# A nanobody against an Actinomadura DUF4829 protein

An arginine on a target helix stood out at this site, because the nanobody's CDR1, framework and CDR3 all converged on it. The target was a DUF4829 domain-containing protein from Actinomadura. All structures and outcomes here were computed, and none was checked at the bench.

Target sequence: MSQAAVQVMWTVDAAIDRGQGDAYRRARPFLTPEYAARSDAQPLGAVPSAWRDHRAYARVRLAPQTPEDGVPPDNARTAHRQWEVTVTPVGRDGWKGPSTRAVAFVTLTRGAGDAWRVSGVTTA

Starting nanobody: QVQLVESGGGLVQAGGSLRLSCAASGFTLSNAILWWYRQAPGKEREWVAAIDVKGGDTWYADSVKGRFTISRDNAKNTVYLQMNSLKPEDTAVYYCNVLTPDDDGWSTLYWGQGTQVTVSA

Predicted starting complex, target first:
């Protein structure tokens, strides 16, 4: 669940998306309604001009990380995951842009009888 | 080479039904996440339905919940969108897109060309 949501959030296609917000909206199925509403209100960056010039799309790789000290252990209603996210832009004209890395800190919650959903993502 | 081909669009009266198909070639959908999106003229694309094809979990936008059903046929490498109780507001070009792993665990997003759905009053 958290891996799919994070992959989707970072998978931007400059030929289709106006900004990273369009990638976040693709992740809405995986989010709690409350977080989805907050995420729609967040200002998100535009697609870089180099990506637009090359009609670039993201290739995305996730690597799981051990959560940092002080993060509570999982329980029946709350879980925490940490992912290293690597994005490599690939232009439809053969351009390859530089890879970037980020760390995604994901909170998942589950209501009574419901599936786990992402309730928060922060980055470093 | 990866291809996604949508089919099943057309003209239908309000209250009618259509079944859209998204057929994949060049990769196996069984490990993919697939979305149906739609875009009406002059509007932004909006997601409609999603399926984690491996696990079979499904999600729907509020505007279509109860009317649309997403399903899969792994043997045919195809995902379907059954659209019932269609309304003029459902008029749009419907796209499938797919997030699928490439080699070495990298993921890439692919889009189909779209199929037109027109719902007349």
């Amino acid at each position: 669940m958290s891996q799919a949501a994070v992959q989707v959030m970072w998978t931007v296609d400059a030929a289709i998306d106006r900004g990273q917000g369009d990638a976040y909206r693709r992740a809405r199925p995986f989010l709690t309604p409350e977080y989805a509403a907050r995420s729609d209100a967040q200002p998100l960056g535009a697609v870089p001009s180099a990506w637009r010039d090359h009609r670039a799309y993201a290739r995305v790789r996730l690597a799981p990380q051990t959560p940092e000290d002080g993060v509570p252990p999982d329980n029946a209603r709350t879980a925490h995951r940490q992912w290293e996210v690597t994005v490599t832009p690939v232009g439809r004209d053969g351009w390859k842009g530089p890879s970037t890395r980020a760390v995604a800190f994901v909170t998942l919650t589950r209501g009574a009888g419901d599936a786990w959903r992402v309730s928060g993502v922060t980055t470093a | 080479q990866v291809q996604l081909v949508e089919s099943g669009g057309g003209l239908v009266q309000a209250g009618g039904s259509l079944r859209l198909s998204c057929a994949a070639s060049g990769f196996t959908l069984s490990n993919a996440i697939l979305w149906w999106y739609r875009q009406a003229p002059g509007k932004e694309r909006e997601w409609v339905a999603a399926i984690d094809v491996k696990g079979g979990d499904t999600w729907y936008a509020d505007s279509v919940k109860g009317r649309f059903t997403i399903s899969r046929d792994n043997a045919k490498n195809t995902v379907y969108l059954q659209m019932n109780s269609l309304k003029p507001e459902d008029t749009a070009v419907y796209y499938c897109n797919v997030l699928t792993p490439d080699d070495d665990g990298w993921s890439t997003l692919y889009w189909g060309q779209g199929t037109q759905v027109t719902v007349s009053a």

Numbering is sequential along each chain, without an antibody scheme. That arginine, R26, lay among helical target residues including Q7, V8, P29 and F30. Alongside, the binder's CDR3 followed the target strand from Y57 to R61. Each variant was made from the best design so far.

## Variant 1

Replacing D to S at position 102 and W to Y at position 106 was predicted to be harmless but no improvement. S102 made a hydrogen bond to the target's R59 in place of a salt bridge. Y106 still covered target residues R59, V60 and R61, though it fell short of T86 and T88. The starting design stayed.

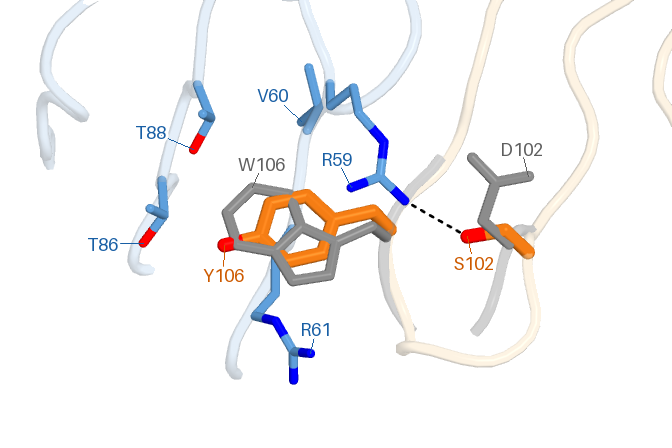
W to Y at position 106 and D to S at position 102, with old side chains gray, new ones orange and target residues, including R59 and R61, blue. Each close-up shows one of several predicted models, with close polar atoms joined by dashes; a bond that most other predictions lack is treated as absent in the text.

## Variant 2

D to W at position 102 with W to I at position 106 gave a large predicted loss. The complex could not be modelled reliably. Giving up both the salt bridge to the target's R59 and the broad ring over its strand may have unmoored CDR3.

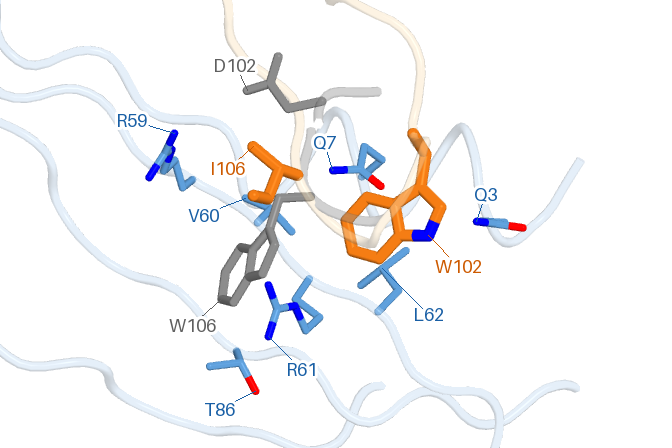
W to I at position 106 and D to W at position 102, near target R59, V60 and R61.

## Variant 3

I to M at position 33 and T to Y at position 108 were together expected to reduce affinity. I33 had rested against the target's A4 and F30, and T108 against its Y57. Longer side chains may have fitted poorly, but no dependable structure emerged to show it.

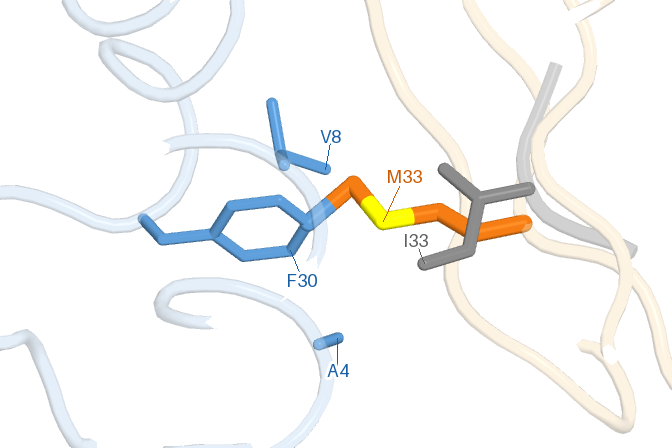
I to M at position 33, beside target A4, V8 and F30.

## Variant 4

With W to E at position 35 and W to L at position 106, computed binding went down steeply. W35 had contacted the target's V8 and F30 and hydrogen-bonded to its R26 backbone. The new arrangement was uncertain, but a carboxylate probably suited that nonpolar patch badly, and the ring over the strand was gone too.

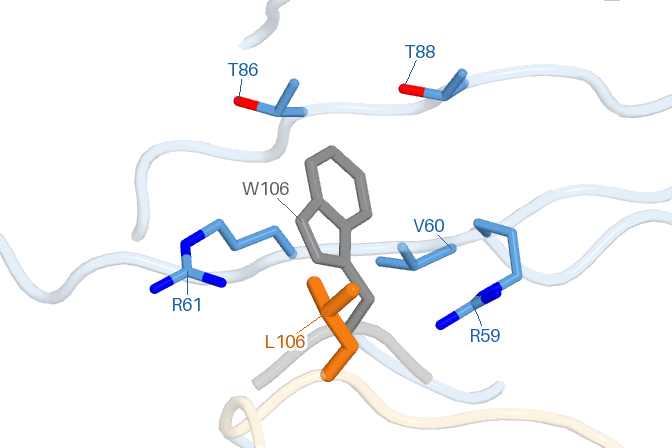
W to L at position 106, beside target R59, R61, T86 and T88.

## Variant 5

S to D at position 107 plus T to K at position 108 was predicted to be very harmful. S107 had paired with the backbone of the target's V60 and hydrogen-bonded to its Q7, while T108 met its Y57. No convincing complex formed, perhaps because larger, charged groups disturbed this close pairing.

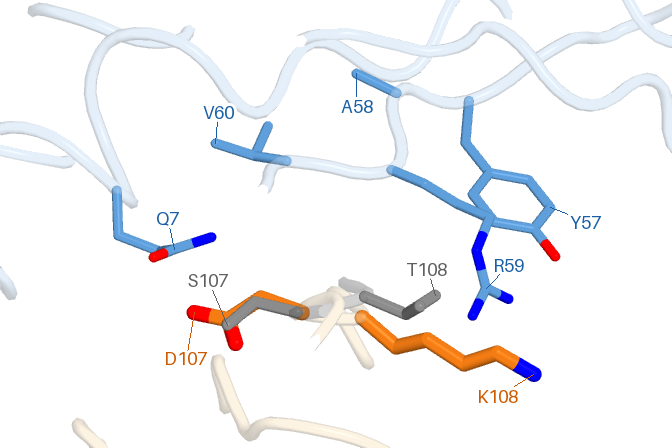
S to D at position 107 and T to K at position 108, near target Q7, Y57 and V60.

## Variant 6

L to Q at position 99 and G to Y at position 105 brought a large predicted loss. L99 had nestled against target Q7, V8 and T11, whereas G105 only grazed the strand. Added polarity or lost loop flexibility could have been responsible; the model was too uncertain to say.

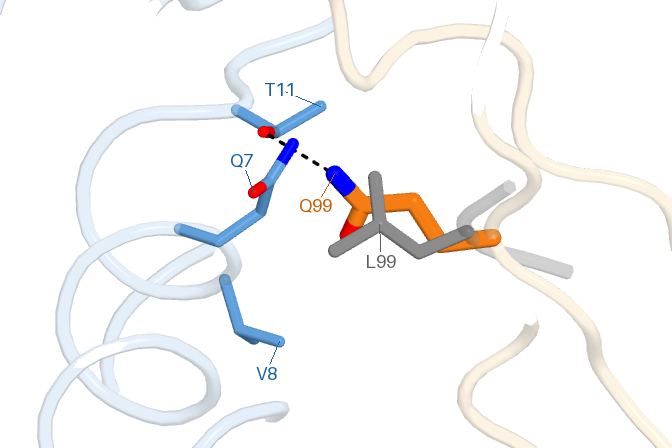
L to Q at position 99, beside target Q7, V8 and T11.

## Variant 7

L to Y at position 99 with S to L at position 107 was expected to reduce affinity sharply. Both original residues had touched the target's Q7, so enlarging them together may have crowded that spot. The new contacts could not be established.

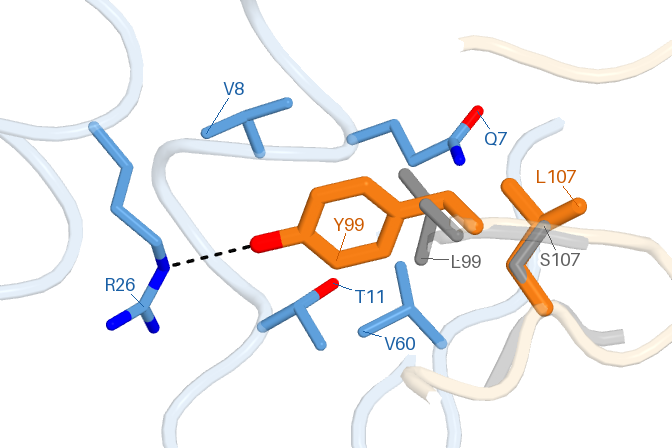
L to Y at position 99 and S to L at position 107, near target Q7, V8 and V60.

## Variant 8

D to Y at position 52 and L to V at position 99 gave a predicted gain, and both were carried forward. The shorter valine kept leucine's contacts with target Q7, V8 and T11, while neither residue at position 52 held a lasting contact. The binder's T108 gained target R59, and its L109 lost target T11. Valine may have fitted more comfortably, but the contacts did not clearly explain the gain.

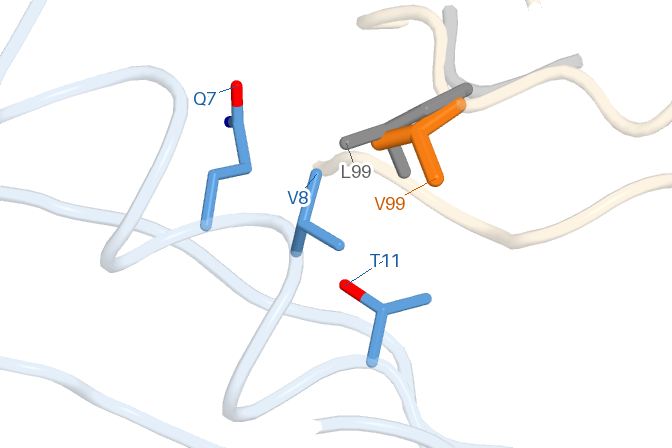
L to V at position 99, beside target Q7, V8 and T11.

## Variant 9

Computed binding went far down with W to Y at position 35 and W to D at position 106. The tryptophans had covered the target's V8 and R26 and its strand, respectively, and without them the nanobody had no reliable placement. A negative charge intended by position for an arginine-rich surface apparently could not offset the lost ring area.

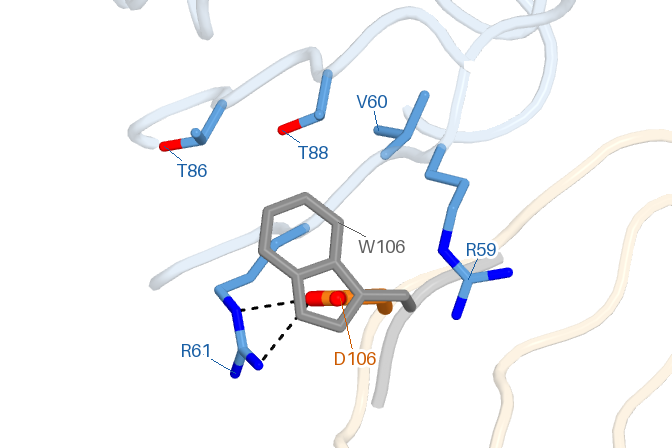
W to D at position 106, beside target R59, V60 and R61.

## Variant 10

V to G at position 53 with S to A at position 107 was predicted to be helpful, and this became the best design so far. Alanine lost serine's hydrogen bond to target Q7 but still leaned on it and kept the backbone pairing with target V60, suggesting the hydroxyl was dispensable. Position 53 had no persistent contact before or after. The binder's I33, W59 and T108 lost some packing, so the contacts left the gain unexplained.

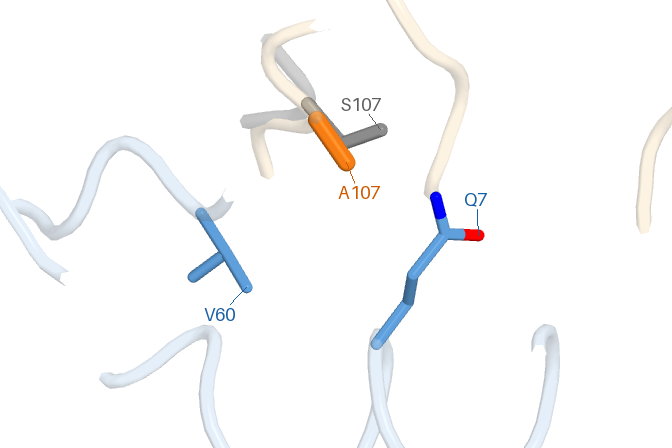
S to A at position 107, beside target Q7 and V60.

## Variant 11

D to N at position 102 and L to D at position 109 produced a large predicted loss. The pair removed the charge that had bridged to target R59 and the hydrocarbon that had lain along target R26. No trustworthy structure resulted. Since variant 1 tolerated losing that bridge, D109 seemed the likelier cause.

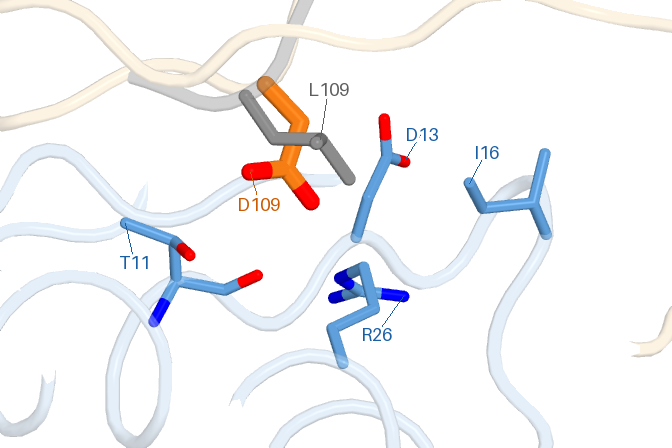
L to D at position 109, with the variant laid onto the earlier design's pose, near target D13, I16 and R26.

## Variant 12

A to N at position 107 with T to Y at position 108 was predicted to be very harmful. Y108 kept the target's Y57, reached its T11 and hydrogen-bonded to its D13. However, N107 let go of target Q7 and V60, and the binder's W35 and W59 lost their hydrogen bonds to the target backbone. The new contacts apparently could not repay those losses.

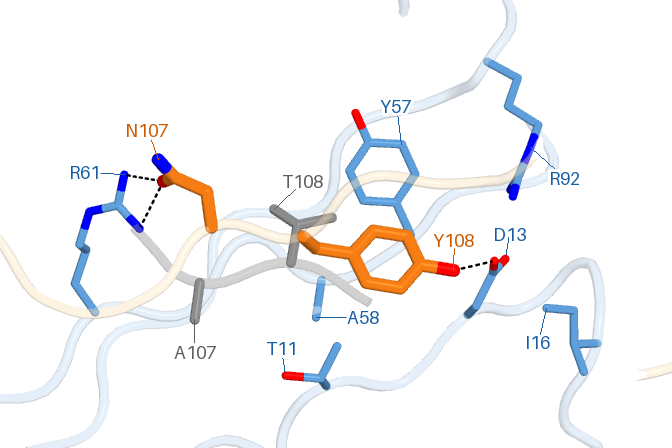
T to Y at position 108 and A to N at position 107, near target T11, D13 and Y57.

## Variant 13

G to Y at position 105 and W to E at position 106 were expected to reduce affinity. Where glycine had hardly made contact, Y105 met target Q3, L62, P64 and W83 and added backbone hydrogen bonds. E106 formed a salt bridge with target R61 but surrendered the rest of tryptophan's footprint, and the binder's D102 lost its bridge. Broad coverage of the strand seemed worth more than these additions.

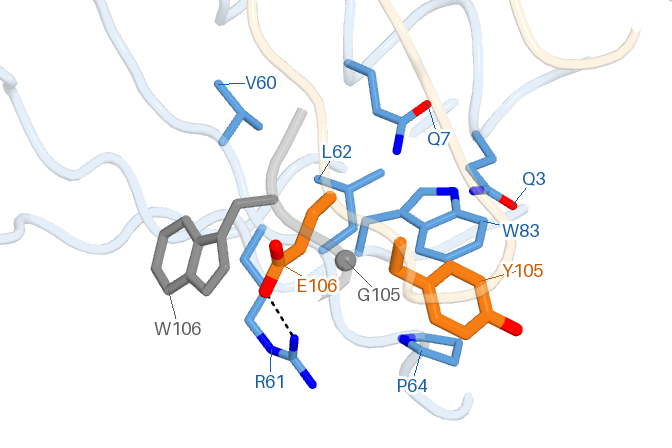
W to E at position 106 and G to Y at position 105, near target R61, L62 and W83.

## Variant 14

W to E at position 59 and P to V at position 101 left computed binding about level, and neither was kept. E59 stayed against the target's P29, trading a hydrogen bond to that backbone for a salt bridge with target R117, plausibly an even exchange. Valine, like proline, only brushed the target's Q7.

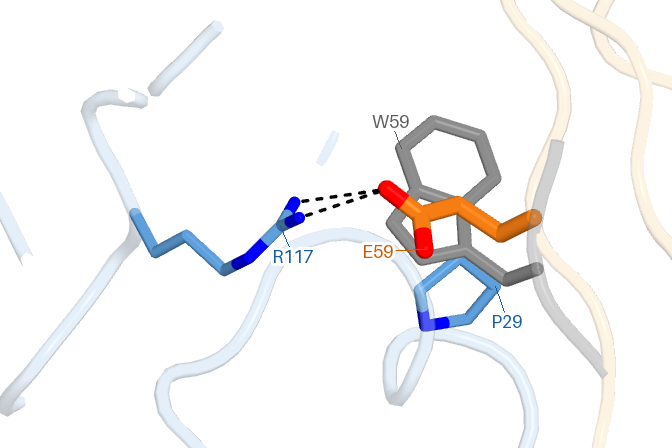
W to E at position 59, beside target P29 and R117.

## Variant 15

D to S at position 104 with L to F at position 109 was predicted to be harmless, with no gain to carry forward. F109 kept target R26 and extended to I16, while S104 lost the backbone hydrogen bond to target R61. The effects may have cancelled, or both may have been small.

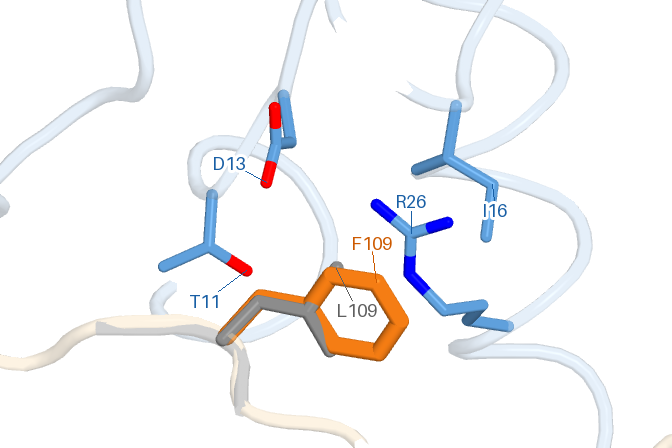
L to F at position 109, beside target I16 and R26.

## Variant 16

W to F at position 106 and T to P at position 108 led to a large predicted loss. The nanobody moved on the target: F106 came away from the strand, and P108 left target Y57 to skim D13 and R92. Proline may have distorted CDR3, since a smaller ring at position 106 had been tolerated in variant 1.

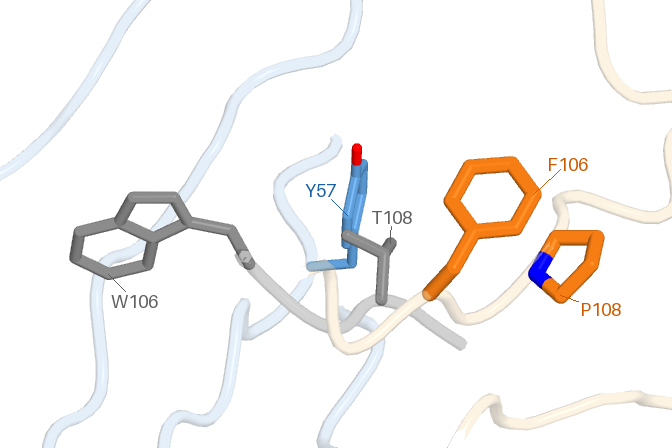
W to F at position 106 and T to P at position 108, with the old binder laid onto the new pose and target Y57 drawn.

## Variant 17

W to Y at position 59 and L to Y at position 109 were expected to enhance affinity, and both were kept. Y59 lost the hydrogen bond to the target's P29 backbone but spread across its M1, P29 and F30. Y109 added target I16 to R26, and the binder's I33 and Y52 gained contacts around target A4. Better seating against the helices was a plausible cause, though neither tyrosine was tried alone.

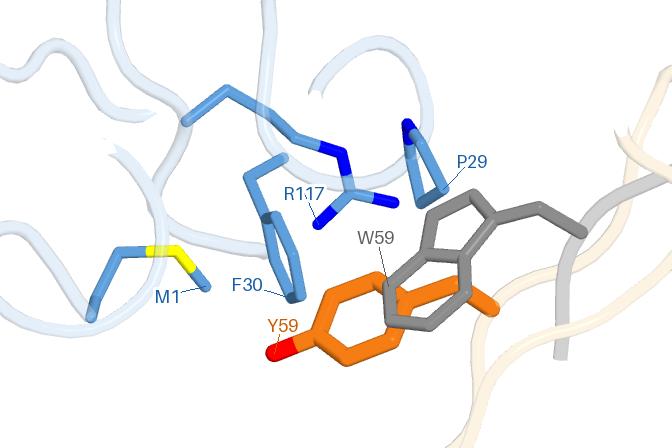
W to Y at position 59, beside target M1, P29 and F30.

## Variant 18

With A to Y at position 50 and Y to F at position 109, computed binding went down. Y50 kept alanine's contact with target P29 and added F30 and a hydrogen bond to the R26 backbone. F109 still met target I16 and R26, while the binder's W111 lost target D13. Crowding at position 50 or the missing hydroxyl might have mattered, but the contacts gave no clear answer.

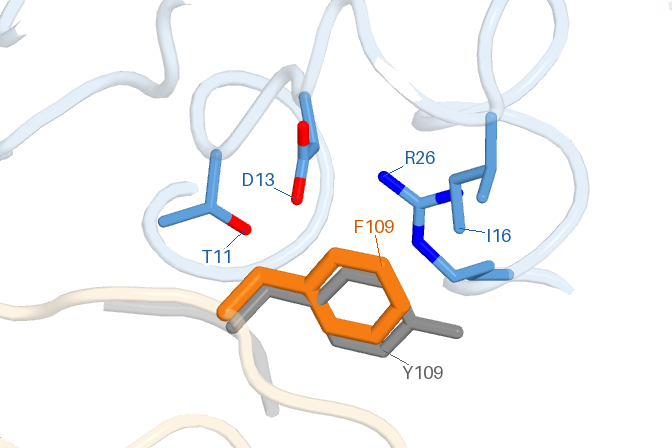
Y to F at position 109, near target D13, I16 and R26.

## What the target favored

The best design overall was variant 17, with a large predicted gain over the start and an interface modelled with moderate certainty. It carried the replacements Y52, G53, Y59, V99, A107 and Y109.

Final nanobody: QVQLVESGGGLVQAGGSLRLSCAASGFTLSNAILWWYRQAPGKEREWVAAIYGKGGDTYYADSVKGRFTISRDNAKNTVYLQMNSLKPEDTAVYYCNVVTPDDDGWATYYWGQGTQVTVSA

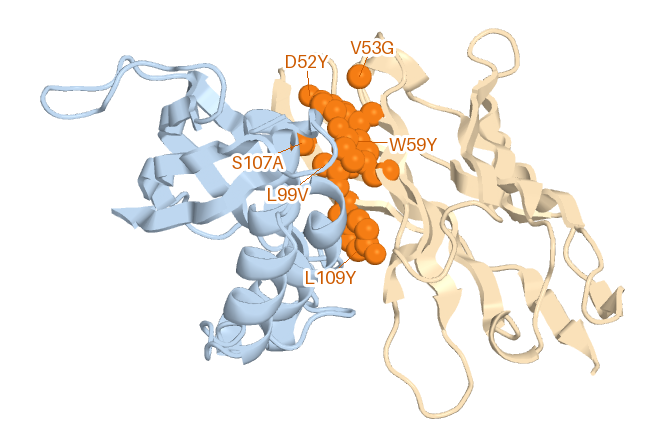
The final complex, with the target pale blue, the binder pale orange and side chains that differ from the start as orange spheres.

Because replacements came in pairs, preferences at single positions remain inferences. Along the target's strand, the predictions favored a broad aromatic ring at binder position 106, tryptophan or possibly tyrosine, lying across target R59 to R61. They also favored a small residue at 107, preserving the backbone pairing with target V60, and threonine at 108. The salt bridge from binder D102 appeared negotiable.

Against the helices, they favored keeping the binder's I33, W35 and small A50, with a compact nonpolar side chain at 99. Tyrosines suited binder positions 52 and 59, near target F30, and position 109, across target I16 and R26.

The things to avoid were charges at binder positions 35 and 106 to 109, aliphatic residues at 106, bulk at 107, glutamine or tyrosine at 99, and proline or tyrosine at 108. Rich as this site was in arginine, added acids never came with a predicted gain. The predictions favored covering those arginines with rings while keeping CDR3 close against the strand.